# Mutating a minibinder against a DUF1836 domain-containing protein

Target, a DUF1836 domain-containing protein: MKKIARSLAGLHLPRYQELPQMGLYLEQTATYINEALAPLENVHLTSSMVSNYVKHDLIASPKKKLYSRQQIAELVFIAVSKNVLSLADLCEALKLQRSNYDTETAYNYMVDELENVLAYVFGFKGELTDVGHEHGEYEYGEYKTMLRNVIMTVSYKVYLDKYFAQFTGQEEE

Starting binder, 75 residues: MRYLDLRNLTPEEVDFFEELFRAKLAEAKDEHEREQYRMALRALARYRRTGEIPPSERWPFFGEGLREFYRRFAQ

Structure prediction before any mutation:
């Protein structure tokens, strides 16, 4: 198995009910998200980025400086997607999500889809499948289509970043 | 590259975190912070019994906790 595939072997991203059970301060929030997404390597949030997303109304302001489970879930989506979507596009994507699904449903779907697509891109499975959210939907709506495209782009970028890192001396500076 | 493995803590590592979280609890400045470290101590107690820390309770081991861990165990 190639070293890049090994880095994602056994990847598990937290589902909504696995996210922190109590509010987190800003630094704790950024740290938590970065640790949860660390296997993806180039998916990183700073505290300044989180504050900026509040300032630009991508997510609600924290209550008493505490970020809730719902806000953490939205920040995970932002962290995953920011490398392929502009700030304005992230804002529109979040508006579309909120128009279609509650945060828990949307978040769990996104995480399922991300694990599914990463497994396909990194060769752990031979076919890309739907993650079962298409049940009852005739022609899929705008949100799931947008999300699939985002997740595909993110997953290939993760692959390419890992692929080229193996040839650059692999030094951490 | 890999973070601390909370599914396979040595007895020394468990004792280290217990000492750390008790100190943090004593130093805590508000009730929310005290509840965070009480939860962390309960998570360690559960680990001693079951060998597992539930995912929703793992976050106190990161950030400052992780830095202190590496300061102690990474030389």
């Amino acid at each position: 198995m190639k070293k890049i595939a090994r880095s994602l072997a056994g990847l598990h991203l937290p589902r909504y009910q696995e996210l922190p059970q109590m509010g987190l301060y800003l630094e704790q929030t950024a740290t938590y998200i970065n640790e949860a997404l660390a296997p993806l390597e180039n998916v990183h949030l700073t505290s300044s980025m989180v504050s900026n997303y509040v300032k630009h109304d991508l997510i609600a302001s924290p209550k008493k400086k505490l970020y809730s489970r719902q806000q953490i879930a939205e920040l995970v989506f932002i962290a995953v997607s920011k490398n392929v979507l502009s700030l304005a596009d992230l804002c529109e994507a979040l508006k579309l999500q909120r128009s279609n699904y509650d945060t828990e449903t949307a978040y769990n779907y996104m995480v399922d889809e991300l694990e599914n697509v990463l497994a396909y891109v990194f060769g752990f499975k031979g076919e890309l499948t739907d993650v079962g959210h298409e049940h009852g939907e005739y022609e899929y709506g705008e949100y799931k289509t947008m999300l699939r495209n985002v997740i595909m782009t993110v997953s290939y970028k993760v692959y390419l970043d890992k692929y080229f890192a193996q040839f650059t001396g692999q030094e951490e500076e | 590259m890999r973070y601390l493995d909370l599914r396979n803590l040595t007895p020394e590592e468990v004792d280290f975190f217990e000492e750390l979280f008790r100190a943090k609890l004593a130093e805590a400045k508000d009730e929310h912070e005290r509840e965070q470290y009480r939860m962390a101590l309960r998570a360690l107690a559960r680990y001693r019994r079951t060998g597992e820390i539930p995912p929703s309770e793992r976050w106190p081991f990161f950030g400052e906790g992780l830095r202190e861990f590496y300061r102690r165990f990474a030389q």

The site centres on target residues Q17 to Y25, mostly loop, and the helix carrying Q28, Y32 and E35. The binder meets it mainly with helix 2 (H32, Q36, M39) and helix 3 (P55, S56, W59). All structures and binding effects here are computed; none comes from experiment. Each round mutates the best design so far, called the parent sequence.

Round 1. S56K and W59V alter helix 3, where S56 hydrogen-bonds to target E18 and Q21, and W59 rests against target P20, L24 and Y32. The pair is predicted to be strongly deleterious, with no reliable binding pose. Valine probably cannot cover that hydrophobic patch, though the lysine may share the blame.

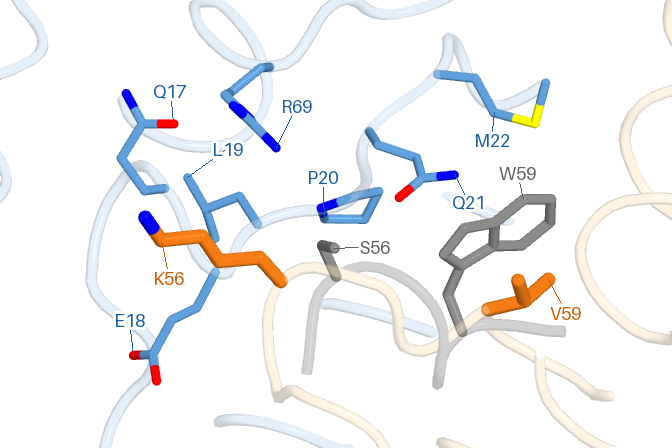
S56K and W59V near target E18, P20 and Q21, with old side chains gray, new ones orange and target residues blue. These views use one predicted model apiece and draw its polar contacts as dashes; the description keeps to bonds found in a majority of the models.

Round 2. Binder mutations E35I and L66F replace residues that only graze target M22 and target E35, respectively. Predicted binding is much weaker, and the binder has no dependable placement. Such faint original contacts do not explain the loss.

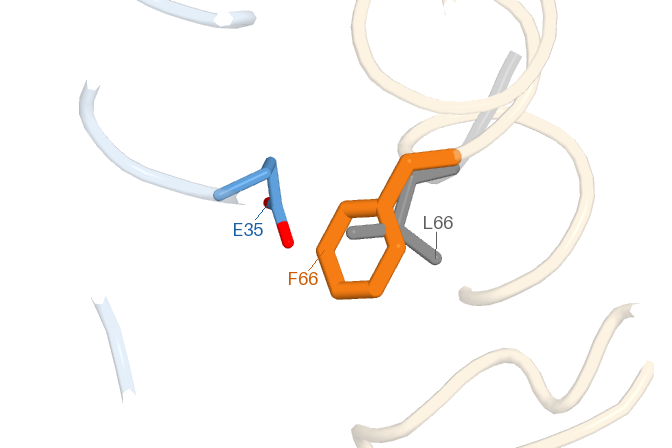
Binder L66F beside target E35.

Round 3. M39R changes a residue lying against target Q21 and M22, while S56N changes the serine bonded to target E18 and Q21. Together they are predicted to be highly deleterious. No convincing complex forms in the model, and either mutation could be responsible.

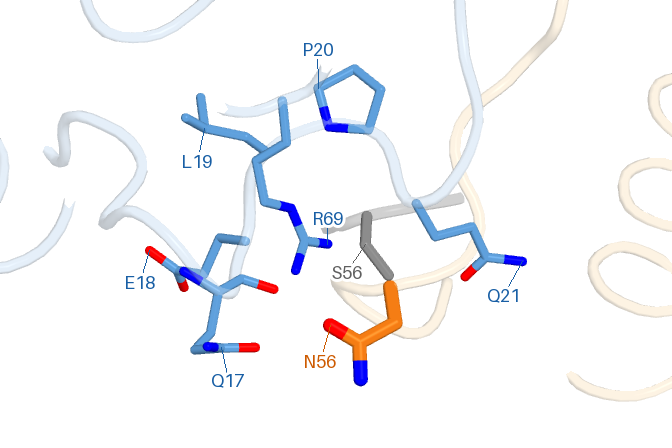
S56N near target E18 and Q21.

Round 4. Y3F, Q36W and E57V come together. Y3 has no lasting target contact and E57 brushes target Q21, but Q36 touches target M22 and hydrogen-bonds to Q28 and the G23 backbone. Predicted binding falls sharply, leaving the pose uncertain. The likeliest cause is that bulky tryptophan cannot reproduce the glutamine amide's hydrogen bonds.

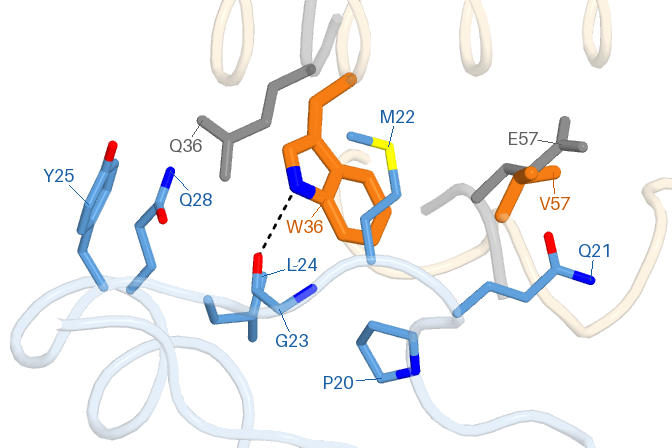
Q36W and E57V with target Q21, M22, G23 and Q28.

Round 5. H32I replaces a histidine that nestles among target M22, G23, Y25 and L66 and hydrogen-bonds to the G23 backbone. This single mutation is predicted to be severely deleterious, and no trustworthy pose remains. Isoleucine has neither a flat ring nor a polar side-chain atom, so fit and hydrogen bonding probably both suffer.

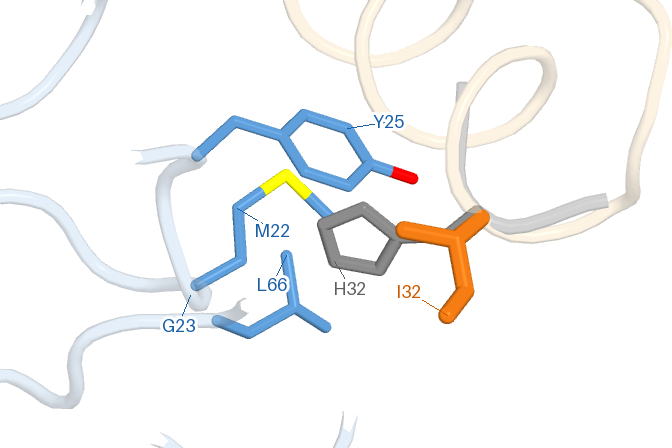
H32I among target M22, G23, Y25 and L66.

Round 6. Y3I changes the N-terminal loop tyrosine, which makes no persistent contact with the target. Predicted binding is much stronger, and this becomes the parent sequence. I3 has no persistent contact either, but binder E35 now packs against target M22. The effect may be indirect, through how the binder's own fold settles.

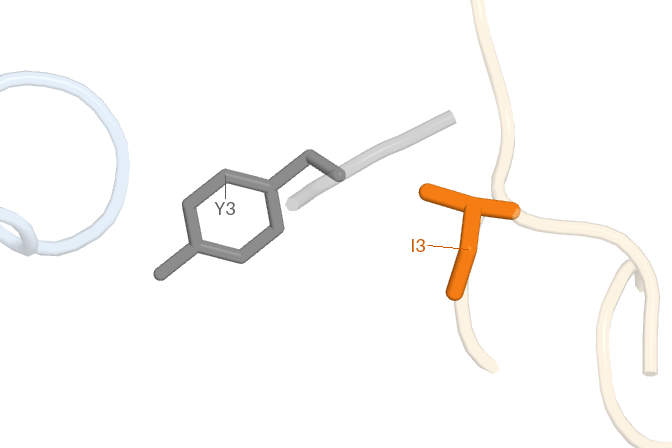
Y3I, with no target residue close enough to draw.

Round 7. E52T, in a loop, and Y70R, in helix 4, change residues that do not engage the target. The pair is predicted to be neutral and is not kept. Neither new side chain finds a steady partner, which fits the lack of effect.

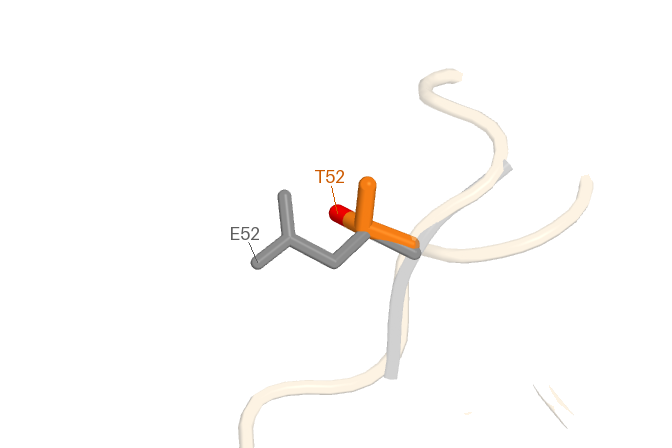
E52T, with no target residue in close range.

Round 8. E13Q, M39Q and Y70R are combined; of the old residues, only M39 contacts the target, at Q21 and M22. The set is predicted to be beneficial, and all three enter the parent sequence. Q39 keeps only the M22 contact, Q13 and R70 make no steady ones, and binder W59 gains target Q28. Glutamine may suit this partly polar edge, but no mutation can be credited individually.

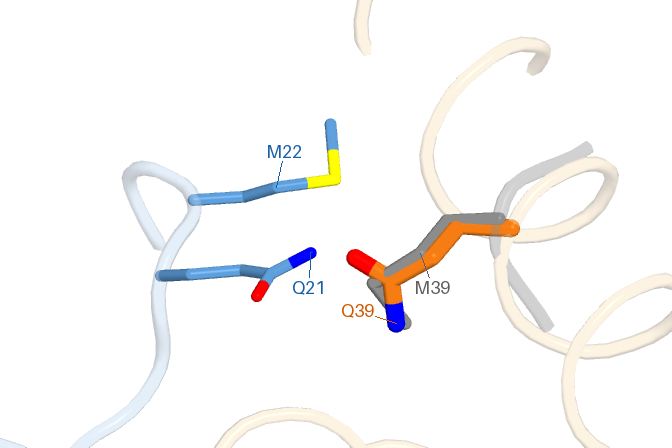
M39Q beside target Q21 and M22.

Round 9. P55L and E57L put leucines in helix 3, where P55 leans on target E18 and E57 skims Q21. The model predicts far weaker binding. L55 still meets E18, while L57 has no stable contact. Losing proline's rigidity or exposing hydrophobic side chains might unsettle this short helix.

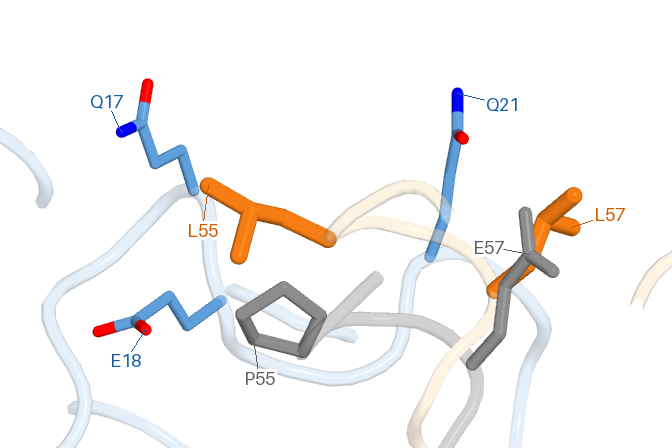
P55L and E57L near target Q17, E18 and Q21.

Round 10. E52T, S56D and E57Y change a residue away from the target, the serine now bonded backbone to backbone with target E18 and Q21, and the glutamate grazing Q21. The prediction is strongly deleterious, without a credible pose. E52T appeared harmless in round 7, pointing to the other two. Aspartate could repel target E18, although uncharged asparagine also featured in a large loss.

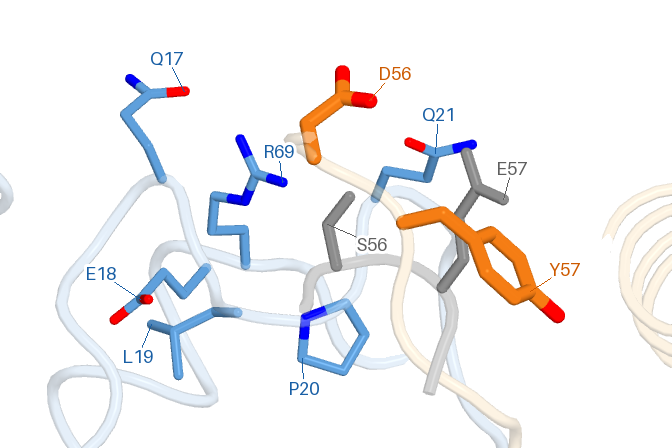
S56D and E57Y near target E18 and Q21.

Round 11. W59R replaces the tryptophan spanning target P20, L24, Q28 and Y32. Predicted binding weakens greatly, and the binder cannot be placed reliably. Arginine is long but charged, and valine in round 1 was hydrophobic but small, so this patch seems to want a broad nonpolar ring.

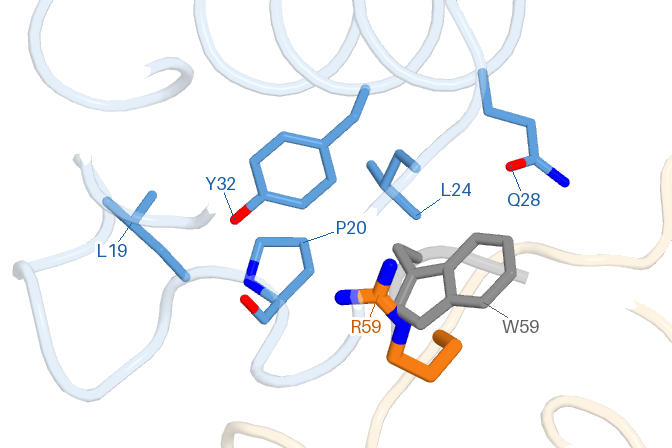
W59R facing target P20, L24, Q28 and Y32.

Round 12. E33D shortens a helix 2 side chain that only just reaches target Y25. It is predicted to be very deleterious, with no well-defined complex. That slight contact hardly accounts for the result; aspartate's lower helix propensity may disturb the neighbouring binder H32.

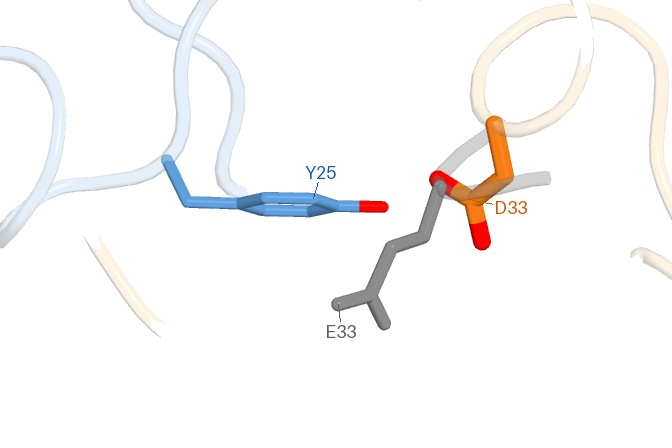
E33D beside target Y25.

Round 13. R2F, D30H and E57K replace residues that, respectively, brush target P39, hydrogen-bond to target Y25 and graze target Q21. Much weaker binding is predicted, and the pose is unresolved. Losing D30's carboxylate as a partner for Y25 is a plausible cause, but it is not tested alone.

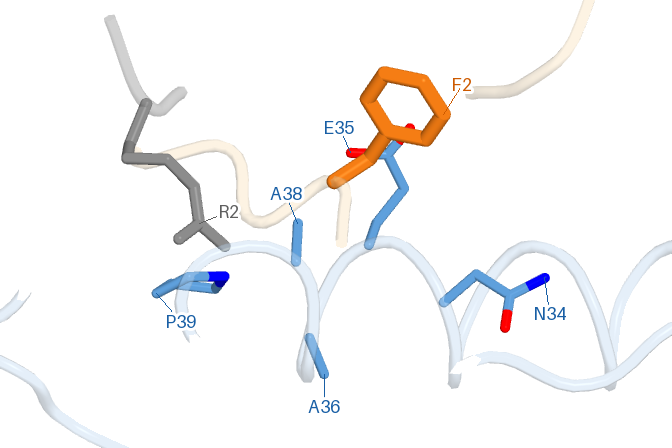
R2F near target E35, A38 and P39.

Round 14. E57L again removes the glutamate near target Q21, and F62R replaces a ring lying against target Y32 and E35. These are predicted to be strongly deleterious, yielding no dependable pose. Arginine might pair with target E35, yet it sacrifices aromatic packing on Y32. E57L also appeared in round 9's loss, so the blame is unclear.

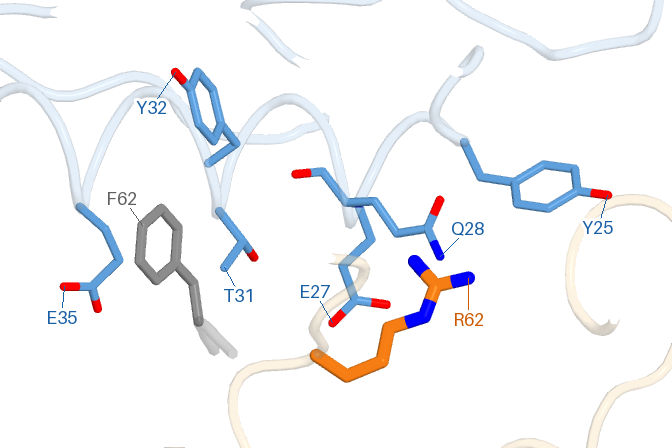
F62R near target Y32 and E35.

Round 15. Binder mutations E35Q and R70K are conservative: E35 packs against target M22, and R70 has no steady partner. Predicted binding is weaker. Q35 only grazes M22, K70 makes no lasting contact, and binder W59 loses target Q28. Slightly looser packing may explain the decline.

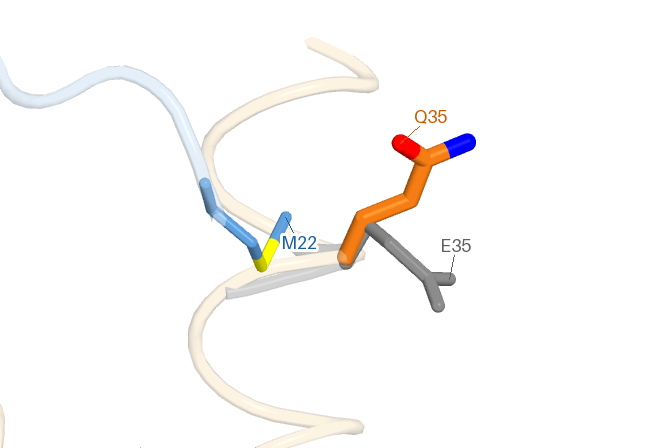
Binder E35Q beside target M22.

Round 16. Q39R, S56E and F62S alter the residues contacting target M22, target E18 and Q21, and target Y32 and E35, respectively. The combination is predicted to be highly deleterious, and no clear pose emerges. Glutamate brings negative charge near target E18 and serine removes an aromatic ring; either could be enough.

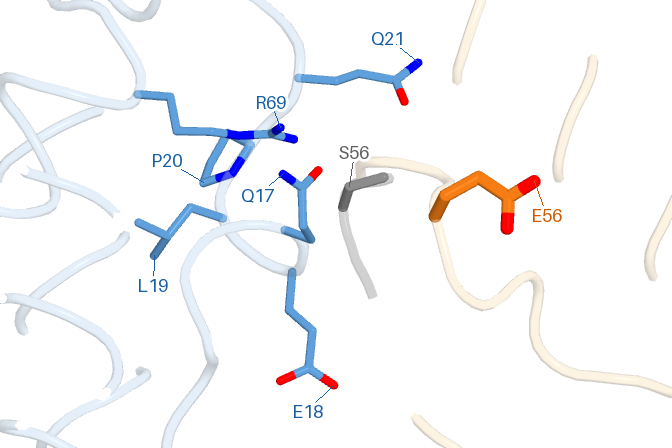
S56E near target E18 and Q21.

Round 17. Y37R and Q39R place arginines in helix 2, where Y37 lightly touches target Q28 and Q39 rests on target M22. The pair is predicted to be beneficial and is kept. R37 still only brushes Q28, while R39 retains M22 and hydrogen-bonds to Q21. The pose shifts: binder P55 moves from target E18 to Q17, and S56 gives up E18, which forms a salt bridge with binder R58. These polar contacts may drive the gain, though the two mutations are not separated. Since R39 is tolerated here, its companion mutations probably caused the losses in rounds 3 and 16.

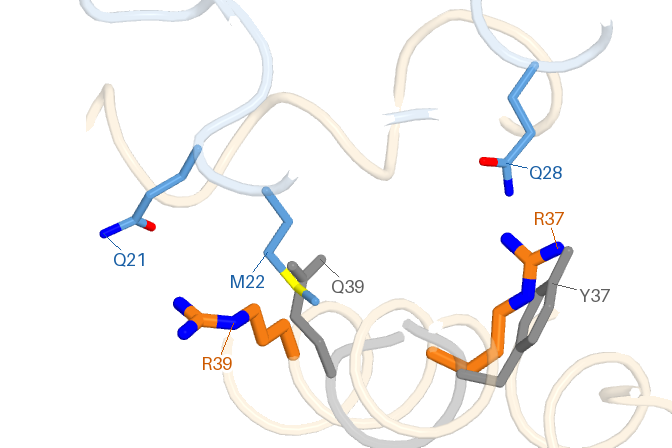
Q39R and Y37R with target Q21, M22 and Q28.

The best design is that of round 17, carrying Y3I, E13Q, Y37R, M39R and Y70R. Its modelled interface is confident, and its predicted binding is far stronger than at the start.

Final binder: MRILDLRNLTPEQVDFFEELFRAKLAEAKDEHEREQRRRALRALARYRRTGEIPPSERWPFFGEGLREFRRRFAQ

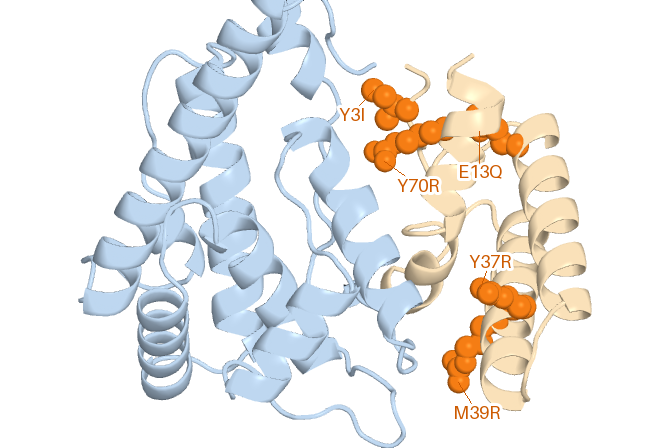
The final complex, with the target pale blue, the binder pale orange and mutated side chains as orange spheres.

The predictions favor a binder that surrounds target M22 and satisfies the nearby polar groups. Binder H32 and Q36 hydrogen-bond to the target G23 backbone, D30 to target Y25, and R39 to target Q21. A large aromatic belongs at binder position 59, over target P20, M22 and L24, and probably another at 62, against target Y32. Single mutations support H32 and W59 most directly.

Around the edge, the final model favors arginines facing acids, with binder R58 pairing with target E18 and binder R70 with target E35. Isoleucine is preferred to tyrosine at binder position 3, and ends up against target G10.

The predictions argue against isoleucine at binder position 32, arginine at 59 and aspartate at 33. Every variant that changes binder P55, S56 or E57 also fares much worse, though always with more than one mutation, so that stretch is best left intact.